Student: The target is the Holliday junction resolvase RusA from Xanthomonadales: MEGATLVASIHLPLEPVPASRPRVTTYGTYYQKTYTAWMAKAKKLLGAGNLTFHAKTPLFVVVESVSTKARTSKLTYPRYDVDNSAKAVLDIVTKVTGWWHDDDQIILLTSSKRFAAKGEAAHSNVHIYRCD

The starting nanobody is: QVQLQESGGGLVQAGGSLRLSCAASGSISSLKATGWYRQAPGKEREFVAGIFSYGSPVYADSVKGRFTISRDNDTVYLQMNSLKPEDTAVYYCAAALNYALVRESAMDYWGQGTQVTVSS

This is the structural model for those sequences.
Amino acid sequence: MEGATLVASIHLPLEPVPASRPRVTTYGTYYQKTYTAWMAKAKKLLGAGNLTFHAKTPLFVVVESVSTKARTSKLTYPRYDVDNSAKAVLDIVTKVTGWWHDDDQIILLTSSKRFAAKGEAAHSNVHIYRCD
Amino acid sequence: QVQLQESGGGLVQAGGSLRLSCAASGSISSLKATGWYRQAPGKEREFVAGIFSYGSPVYADSVKGRFTISRDNDTVYLQMNSLKPEDTAVYYCAAALNYALVRESAMDYWGQGTQVTVSS
Repeated sequence: MEGATLVASIHLPLEPVPASRPRVTTYGTYYQKTYTAWMAKAKKLLGAGNLTFHAKTPLFVVVESVSTKARTSKLTYPRYDVDNSAKAVLDIVTKVTGWWHDDDQIILLTSSKRFAAKGEAAHSNVHIYRCD
Repeated sequence: QVQLQESGGGLVQAGGSLRLSCAASGSISSLKATGWYRQAPGKEREFVAGIFSYGSPVYADSVKGRFTISRDNDTVYLQMNSLKPEDTAVYYCAAALNYALVRESAMDYWGQGTQVTVSS
């Protein structure tokens, strides 16, 4: 990354799940169960590690989503929206683990999706760069 | 619990190659990531390269294209090619119980280090 220094890398060995919008009712706010289950698994895998960044340093973030292709699928790329898969991962980093206070420090976000290669497990990677 | 032993350091001329090894022993099934860090005299320790248990490598920009990290069972290797005098440092192996690399606070176990000296 030109003009930036890699400061953290995170690997989530889970099938990517796109973020879902909450459903708001008179009885409360609800999220889809698939998304909440994914968030719980991701939190357990990442733990409560203390990865905090200096509040005034702008960040570049790269999210890479690698999804399983069904054996019978004729698709050439995963069908979910690539911004929703990035949001799911950023939600974990920002809101679940507490590793940074607010993602407003992210001045550049790159998100990609692809199918796993033969022998490659599904996962997400997050690479966090400090702008110099 | 987990012990890390570095080997393979030494003196080499600029442009040369070295291969570092990090052998892990103990409760190694719990390790999710292994990385190499280096500290030159008078400088902060910095990340060099790392690999997650699924074999996904991560490199610092300063070594990308010159260094290759790989894993074979309980041993992680760092192949260092096209070495430069600025690569001179003590190289430390570190391992993490979580799927995180780069930030030193993410690493749970550290080796004692091996000296790499690159002469011009």

Tutor: Every structure and binding outcome here is computed rather than measured.

Student: Numbering each chain sequentially, how does Tyr54Ile + Ser56Tyr + Asn98Leu in the binder affect recognition?

Tutor: Predicted recognition suffers, so the starting design remains our reference. In CDR2, Ile54 trades target Pro13 for His11, while Tyr56 hydrogen-bonds to target Glu64, Asn125 and His127. In CDR3, Leu98 meets target Leu46. However, binder Arg103 loses hydrogen bonds to the backbone of target Val7 and Thr52, which may outweigh those gains.

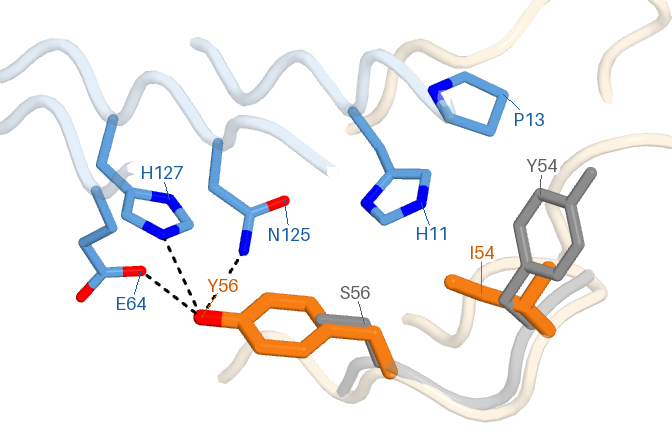
Ser56Tyr and Tyr54Ile near target His11, Pro13, Glu64, Asn125 and His127, with old side chains gray, new ones orange and target residues blue. Each close-up shows one of several predicted models, with close polar atoms joined by dashes; the discussion ignores those that don't recur across predictions.

Student: Is Phe52Thr + Val102Leu better or worse than the reference?

Tutor: It is predicted to bind far worse. Phe52 in CDR2 originally covers target Ser9, Ile10 and His11, and Val102 in CDR3 lies against Leu6 through Ala8 of the same strand. The variant cannot be placed reliably; losing the ring, enlarging the valine or both may spoil that fit.

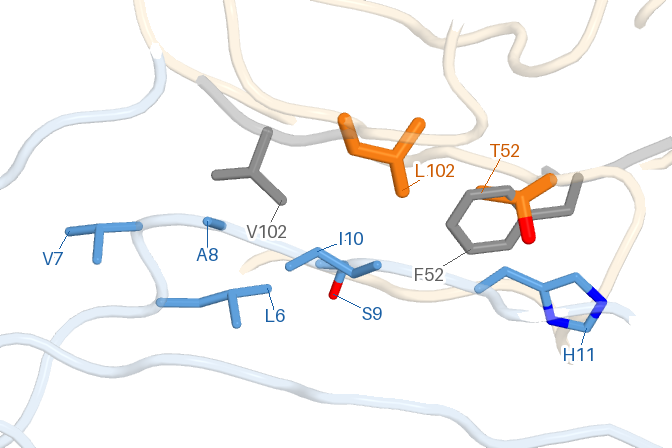
Val102Leu and Phe52Thr laid onto the reference pose, beside target Leu6 through His11.

Student: Which way does affinity move with Ala106Arg?

Tutor: Downward, in the prediction. Ala106 in CDR3 only grazes target Leu51, whereas arginine hydrogen-bonds to the target backbone at Leu46 and Ala48. Binder Arg103 again loses its bonds to target Val7 and Thr52, possibly a poor exchange.

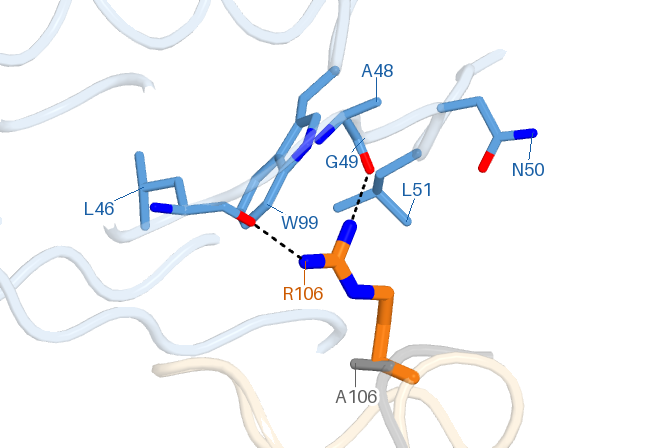
Ala106Arg near target Leu46, Ala48 and Leu51.

Student: What's the verdict on Tyr54Thr + Ser56Glu + Ala106Arg?

Tutor: Favorable: much stronger predicted binding, making this the reference. Thr54 keeps tyrosine's contact with target Pro13 and adds a hydrogen bond to His11. Glu56 rests against target His11 and Asn125, which serine hardly reaches, and hydrogen-bonds to Asn125 despite the target's acidic Glu64 and Glu120 nearby. Arg106 bonds to target Leu46's backbone. Since Ala106Arg alone hurts, the CDR2 pair probably drives the gain.

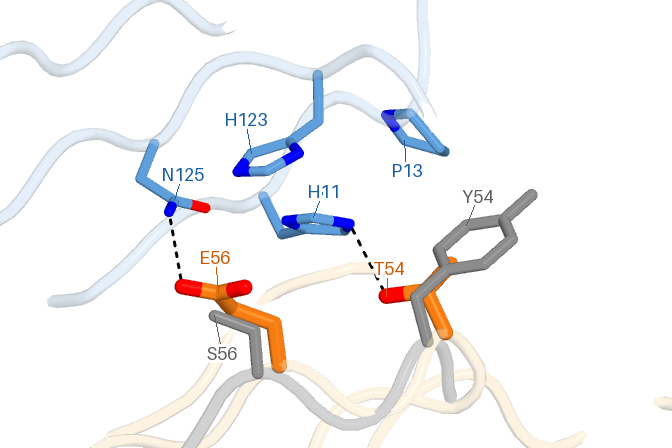
Ser56Glu and Tyr54Thr near target His11, Pro13 and Asn125.

Student: What would you expect Thr54Tyr + Arg106Trp to do to binding?

Tutor: Probably weaken it. Tyr54 hydrogen-bonds to target His11 and Asn125 but leaves Pro13. Trp106 swaps the backbone bond at target Leu46 for one at Asn50 and presses against Ala8, Ile10 and Leu51. Meanwhile, binder Glu56 loses its packing and binder Tyr99 loses target Leu45, suggesting that the bulky rings unsettle other contacts.

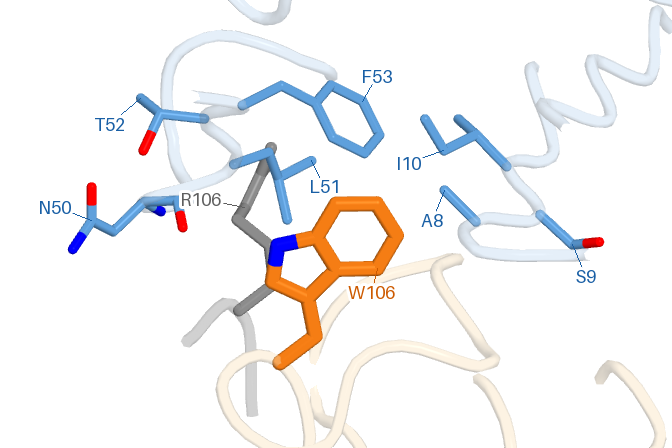
Arg106Trp near target Ala8, Ile10, Asn50 and Leu51.

Student: How does Phe52Thr + Leu101His affect recognition?

Tutor: Predicted recognition suffers badly, and no dependable binding arrangement emerges. In the reference, Phe52 leans on target His11, and Leu101 in CDR3 pairs its backbone with target Ser9. Both trials containing Phe52Thr end this way, which implicates the missing ring without isolating it.

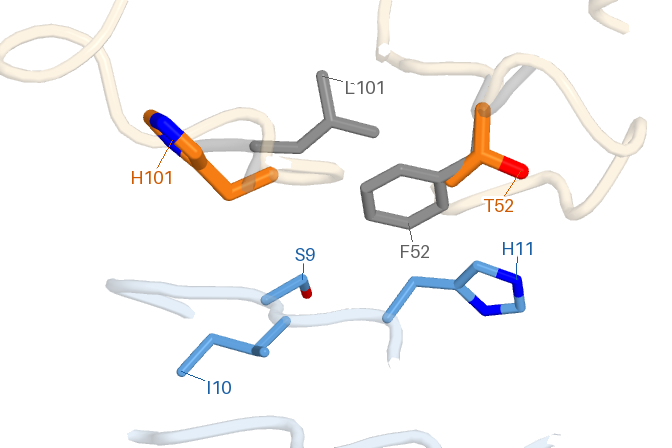
Leu101His and Phe52Thr laid onto the reference pose, beside target Ser9, Ile10 and His11.

Student: Is Asn98Gly + Ala100Val better or worse than the reference?

Tutor: It is predicted to bind better and becomes the reference. Gly98, like asparagine, only skims target Leu45 through Gly47. Ala100 scarcely reaches target Ser9, but valine finds hydrophobic contact with target Trp99. Binder Tyr99 gains a backbone hydrogen bond with target Leu45, and binder Arg106 adds contacts with target Ala48 and Gly49. Glycine's flexibility may help CDR3 settle, though neither substitution is isolated.

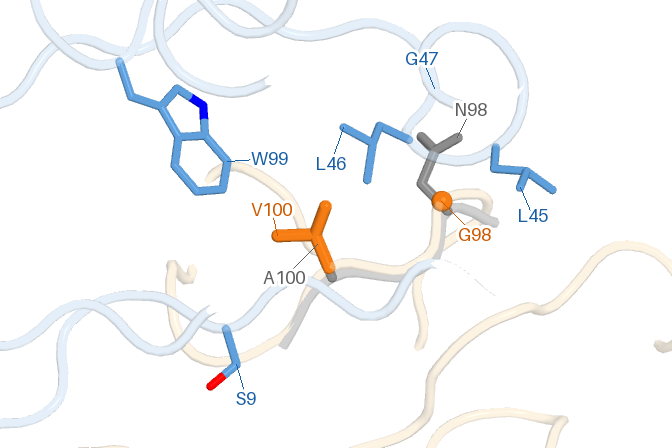
Ala100Val and Asn98Gly near target Leu45, Leu46, Gly47 and Trp99.

Student: Which way does affinity move with Arg106Met?

Tutor: Predicted affinity stays about level, and the reference keeps arginine. Methionine gives up hydrogen bonds to the backbone of target Leu46 and Ala48 and lies against Gly49, Asn50 and Trp99 there. Packing apparently compensates, even though framework contacts with target Met1 and Leu6 also disappear.

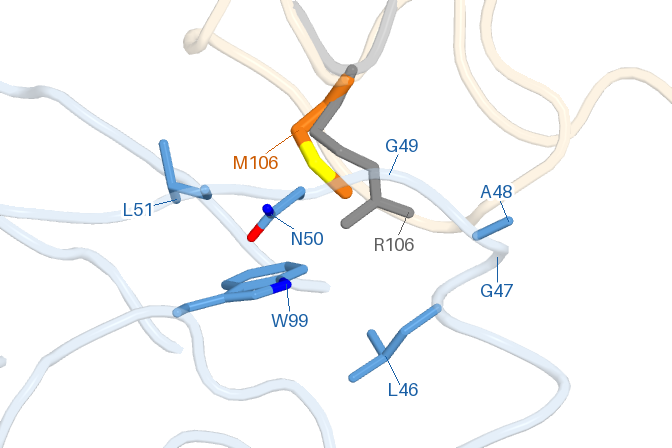
Arg106Met near target Leu46, Ala48, Gly49, Asn50 and Trp99.

Student: What's the verdict on Arg103Leu?

Tutor: Favorable: stronger predicted binding, and a new reference. By now Arg103 touches target Ala8 and Leu51 without its original hydrogen bonds. Leucine instead nestles against target Thr52 and Trp99, so a nonpolar side chain seems to suit this patch, even as binder Arg106 lets go of target Ala48 and Gly49.

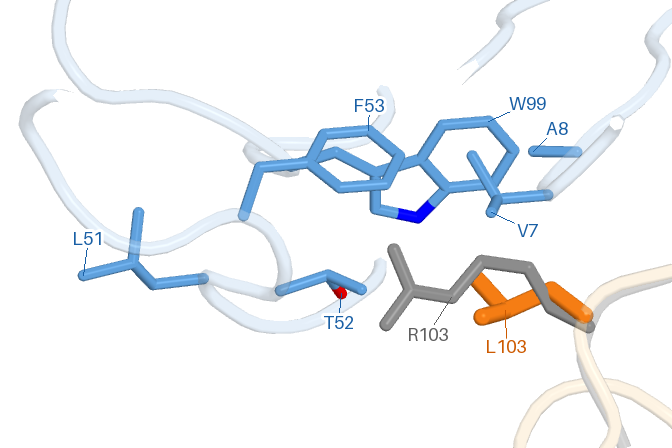
Arg103Leu near target Ala8, Leu51, Thr52 and Trp99.

Student: What would you expect Gly98Ala + Leu103Pro to do to binding?

Tutor: Probably weaken it greatly. Ala98 sits more firmly against target Leu46, but Pro103 abandons target Thr52 and Trp99 for Leu51. Target Ser9 gains a backbone bond with binder Val102 and loses binder Val58. Both substitutions restrict the backbone, so they may reshape CDR3 unfavorably.

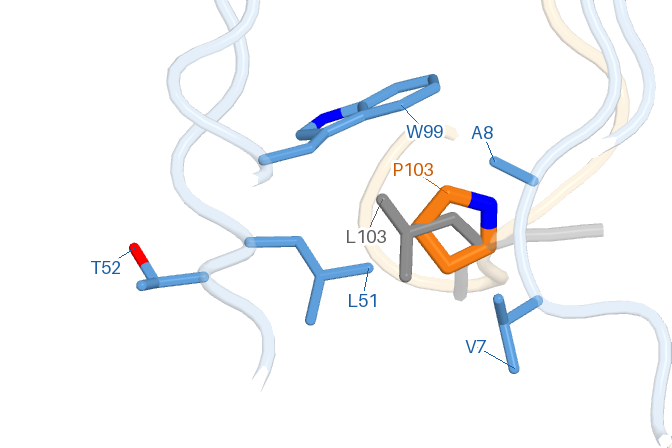
Leu103Pro near target Leu51, Thr52 and Trp99.

Student: How does Phe52Leu + Glu56Met affect recognition?

Tutor: Modelled recognition suffers severely. Leu52 still touches target His11. Met56 contacts target His11, His123 and Asn125 but lacks glutamate's hydrogen bond to Asn125. Binder Thr54 also loses target His11, and framework Phe47 loses target Leu6. Nonpolar contact seems a poor replacement for the ring and polar network together.

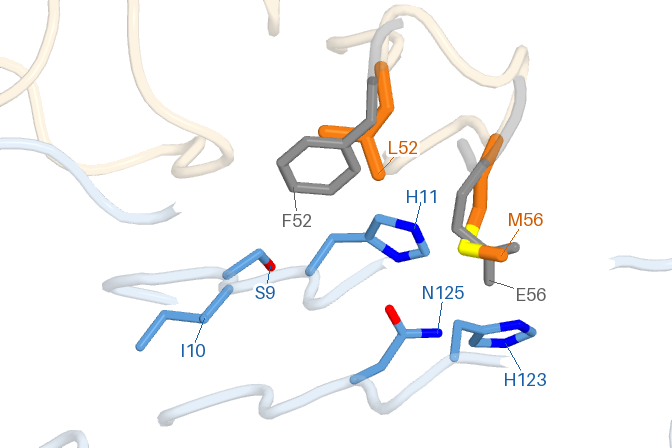
Glu56Met and Phe52Leu near target His11, His123 and Asn125.

Student: Is Tyr59Ile + Val100Leu + Leu101Thr better or worse than the reference?

Tutor: It is predicted to bind worse. Position 59 in CDR2 loses a faint contact with target Leu6, Leu100 loses valine's packing against target Trp99, and Thr101 loses the backbone bond to target Ser9. A side chain can thus perhaps influence backbone pairing, though the blame cannot be divided.

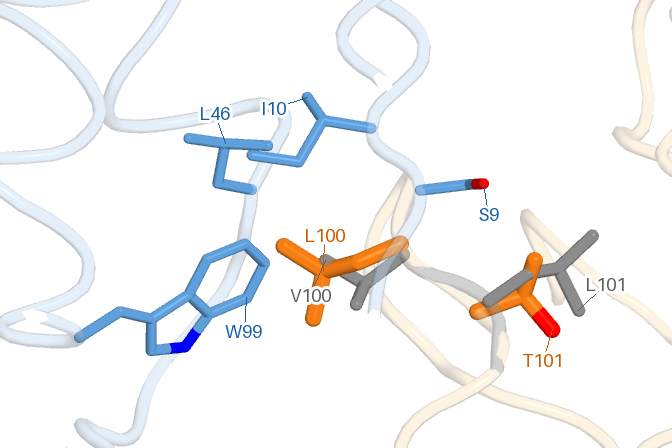
Val100Leu and Leu101Thr near target Ser9, Ile10, Leu46 and Trp99.

Student: Which way does affinity move with Tyr99Trp?

Tutor: Essentially nowhere in the prediction, so tyrosine stays. Either ring covers target His11, Pro13 and Leu45, and the backbone bond to His11 persists. Losing the backbone bond to target Leu45, and binder Thr54's contact with target Pro13, appears to cost little overall.

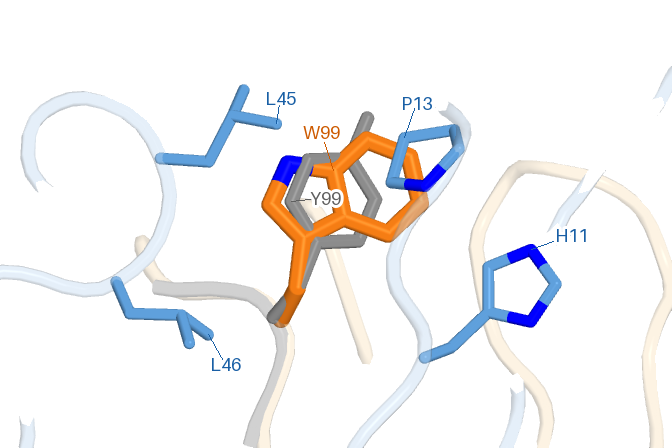
Tyr99Trp near target His11, Pro13 and Leu45.

Student: What would you expect Glu56Arg + Arg106Ser to do to binding?

Tutor: Probably weaken it. Arg56 forms a salt bridge with target Glu120 and a hydrogen bond to His123, but loses the Asn125 bond and approaches the target's positive Arg114. Ser106 loses the bond to target Leu46's backbone, and framework contacts with target Met1 and Leu6 vanish. Reversing the charge may merely exchange one repulsion for another.

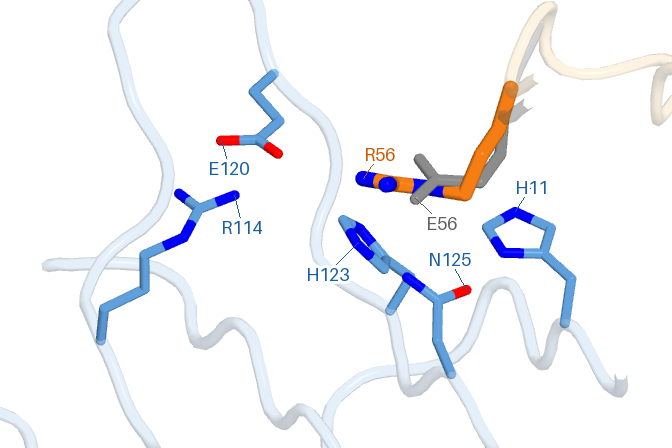
Glu56Arg near target Arg114, Glu120, His123 and Asn125.

Student: What's the verdict on Ile28Thr + Tyr99Phe + Leu103Pro?

Tutor: Unfavorable: far weaker predicted binding. Position 28 in CDR1 has no lasting target contact either way, and Phe99 preserves tyrosine's contacts. Pro103 again leaves target Thr52 and Trp99 for Leu51, making it the likeliest cause, although it never appears alone.

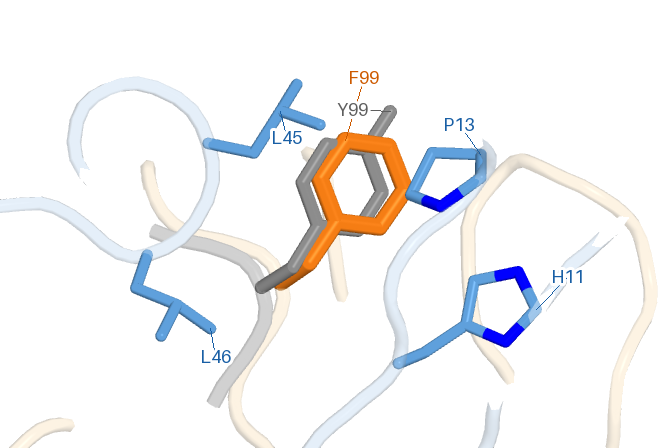
Tyr99Phe near target His11, Pro13 and Leu45.

Student: Which design comes out best overall?

Tutor: The one carrying Tyr54Thr + Ser56Glu + Asn98Gly + Ala100Val + Arg103Leu + Ala106Arg. It is predicted to bind far better than the start, with a confidently modelled interface: QVQLQESGGGLVQAGGSLRLSCAASGSISSLKATGWYRQAPGKEREFVAGIFSTGEPVYADSVKGRFTISRDNDTVYLQMNSLKPEDTAVYYCAAALGYVLVLESRMDYWGQGTQVTVSS

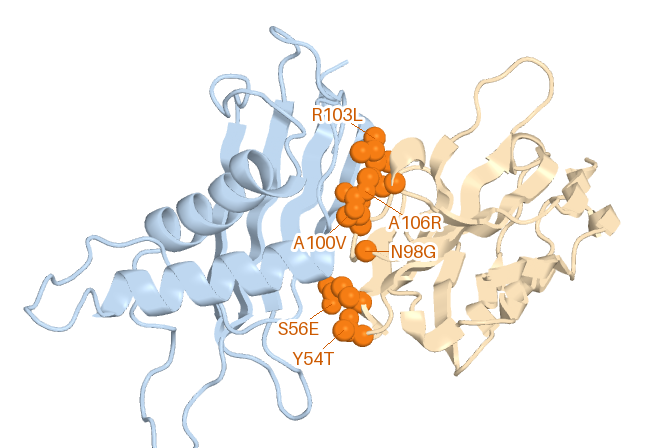
The final complex, with the target pale blue, the binder pale orange and side chains differing from the start as orange spheres.

Student: What does this target want from a binder?

Tutor: The predictions favor a CDR3 running along the target strand from Leu6 to His11, with binder residues 99 and 101 pairing backbones with target His11 and Ser9, and binder Val102 packed alongside. They favor an aromatic ring at binder 99, tyrosine or tryptophan, and nonpolar Val100 and Leu103 against target Trp99, accompanied by flexible Gly98 in the binder. At binder 106, arginine and methionine serve about equally.

In CDR2, they favor Phe52 against target His11, with small, polar Thr54 and longer Glu56 hydrogen-bonding to target His11 and Asn125.

They argue against proline at binder 103, removing the ring at 52, and substitutions that disturb backbone pairing or those CDR2 hydrogen bonds, although most of these warnings come from combined substitutions. Judge each new contact by what the rest of the interface gives up for it.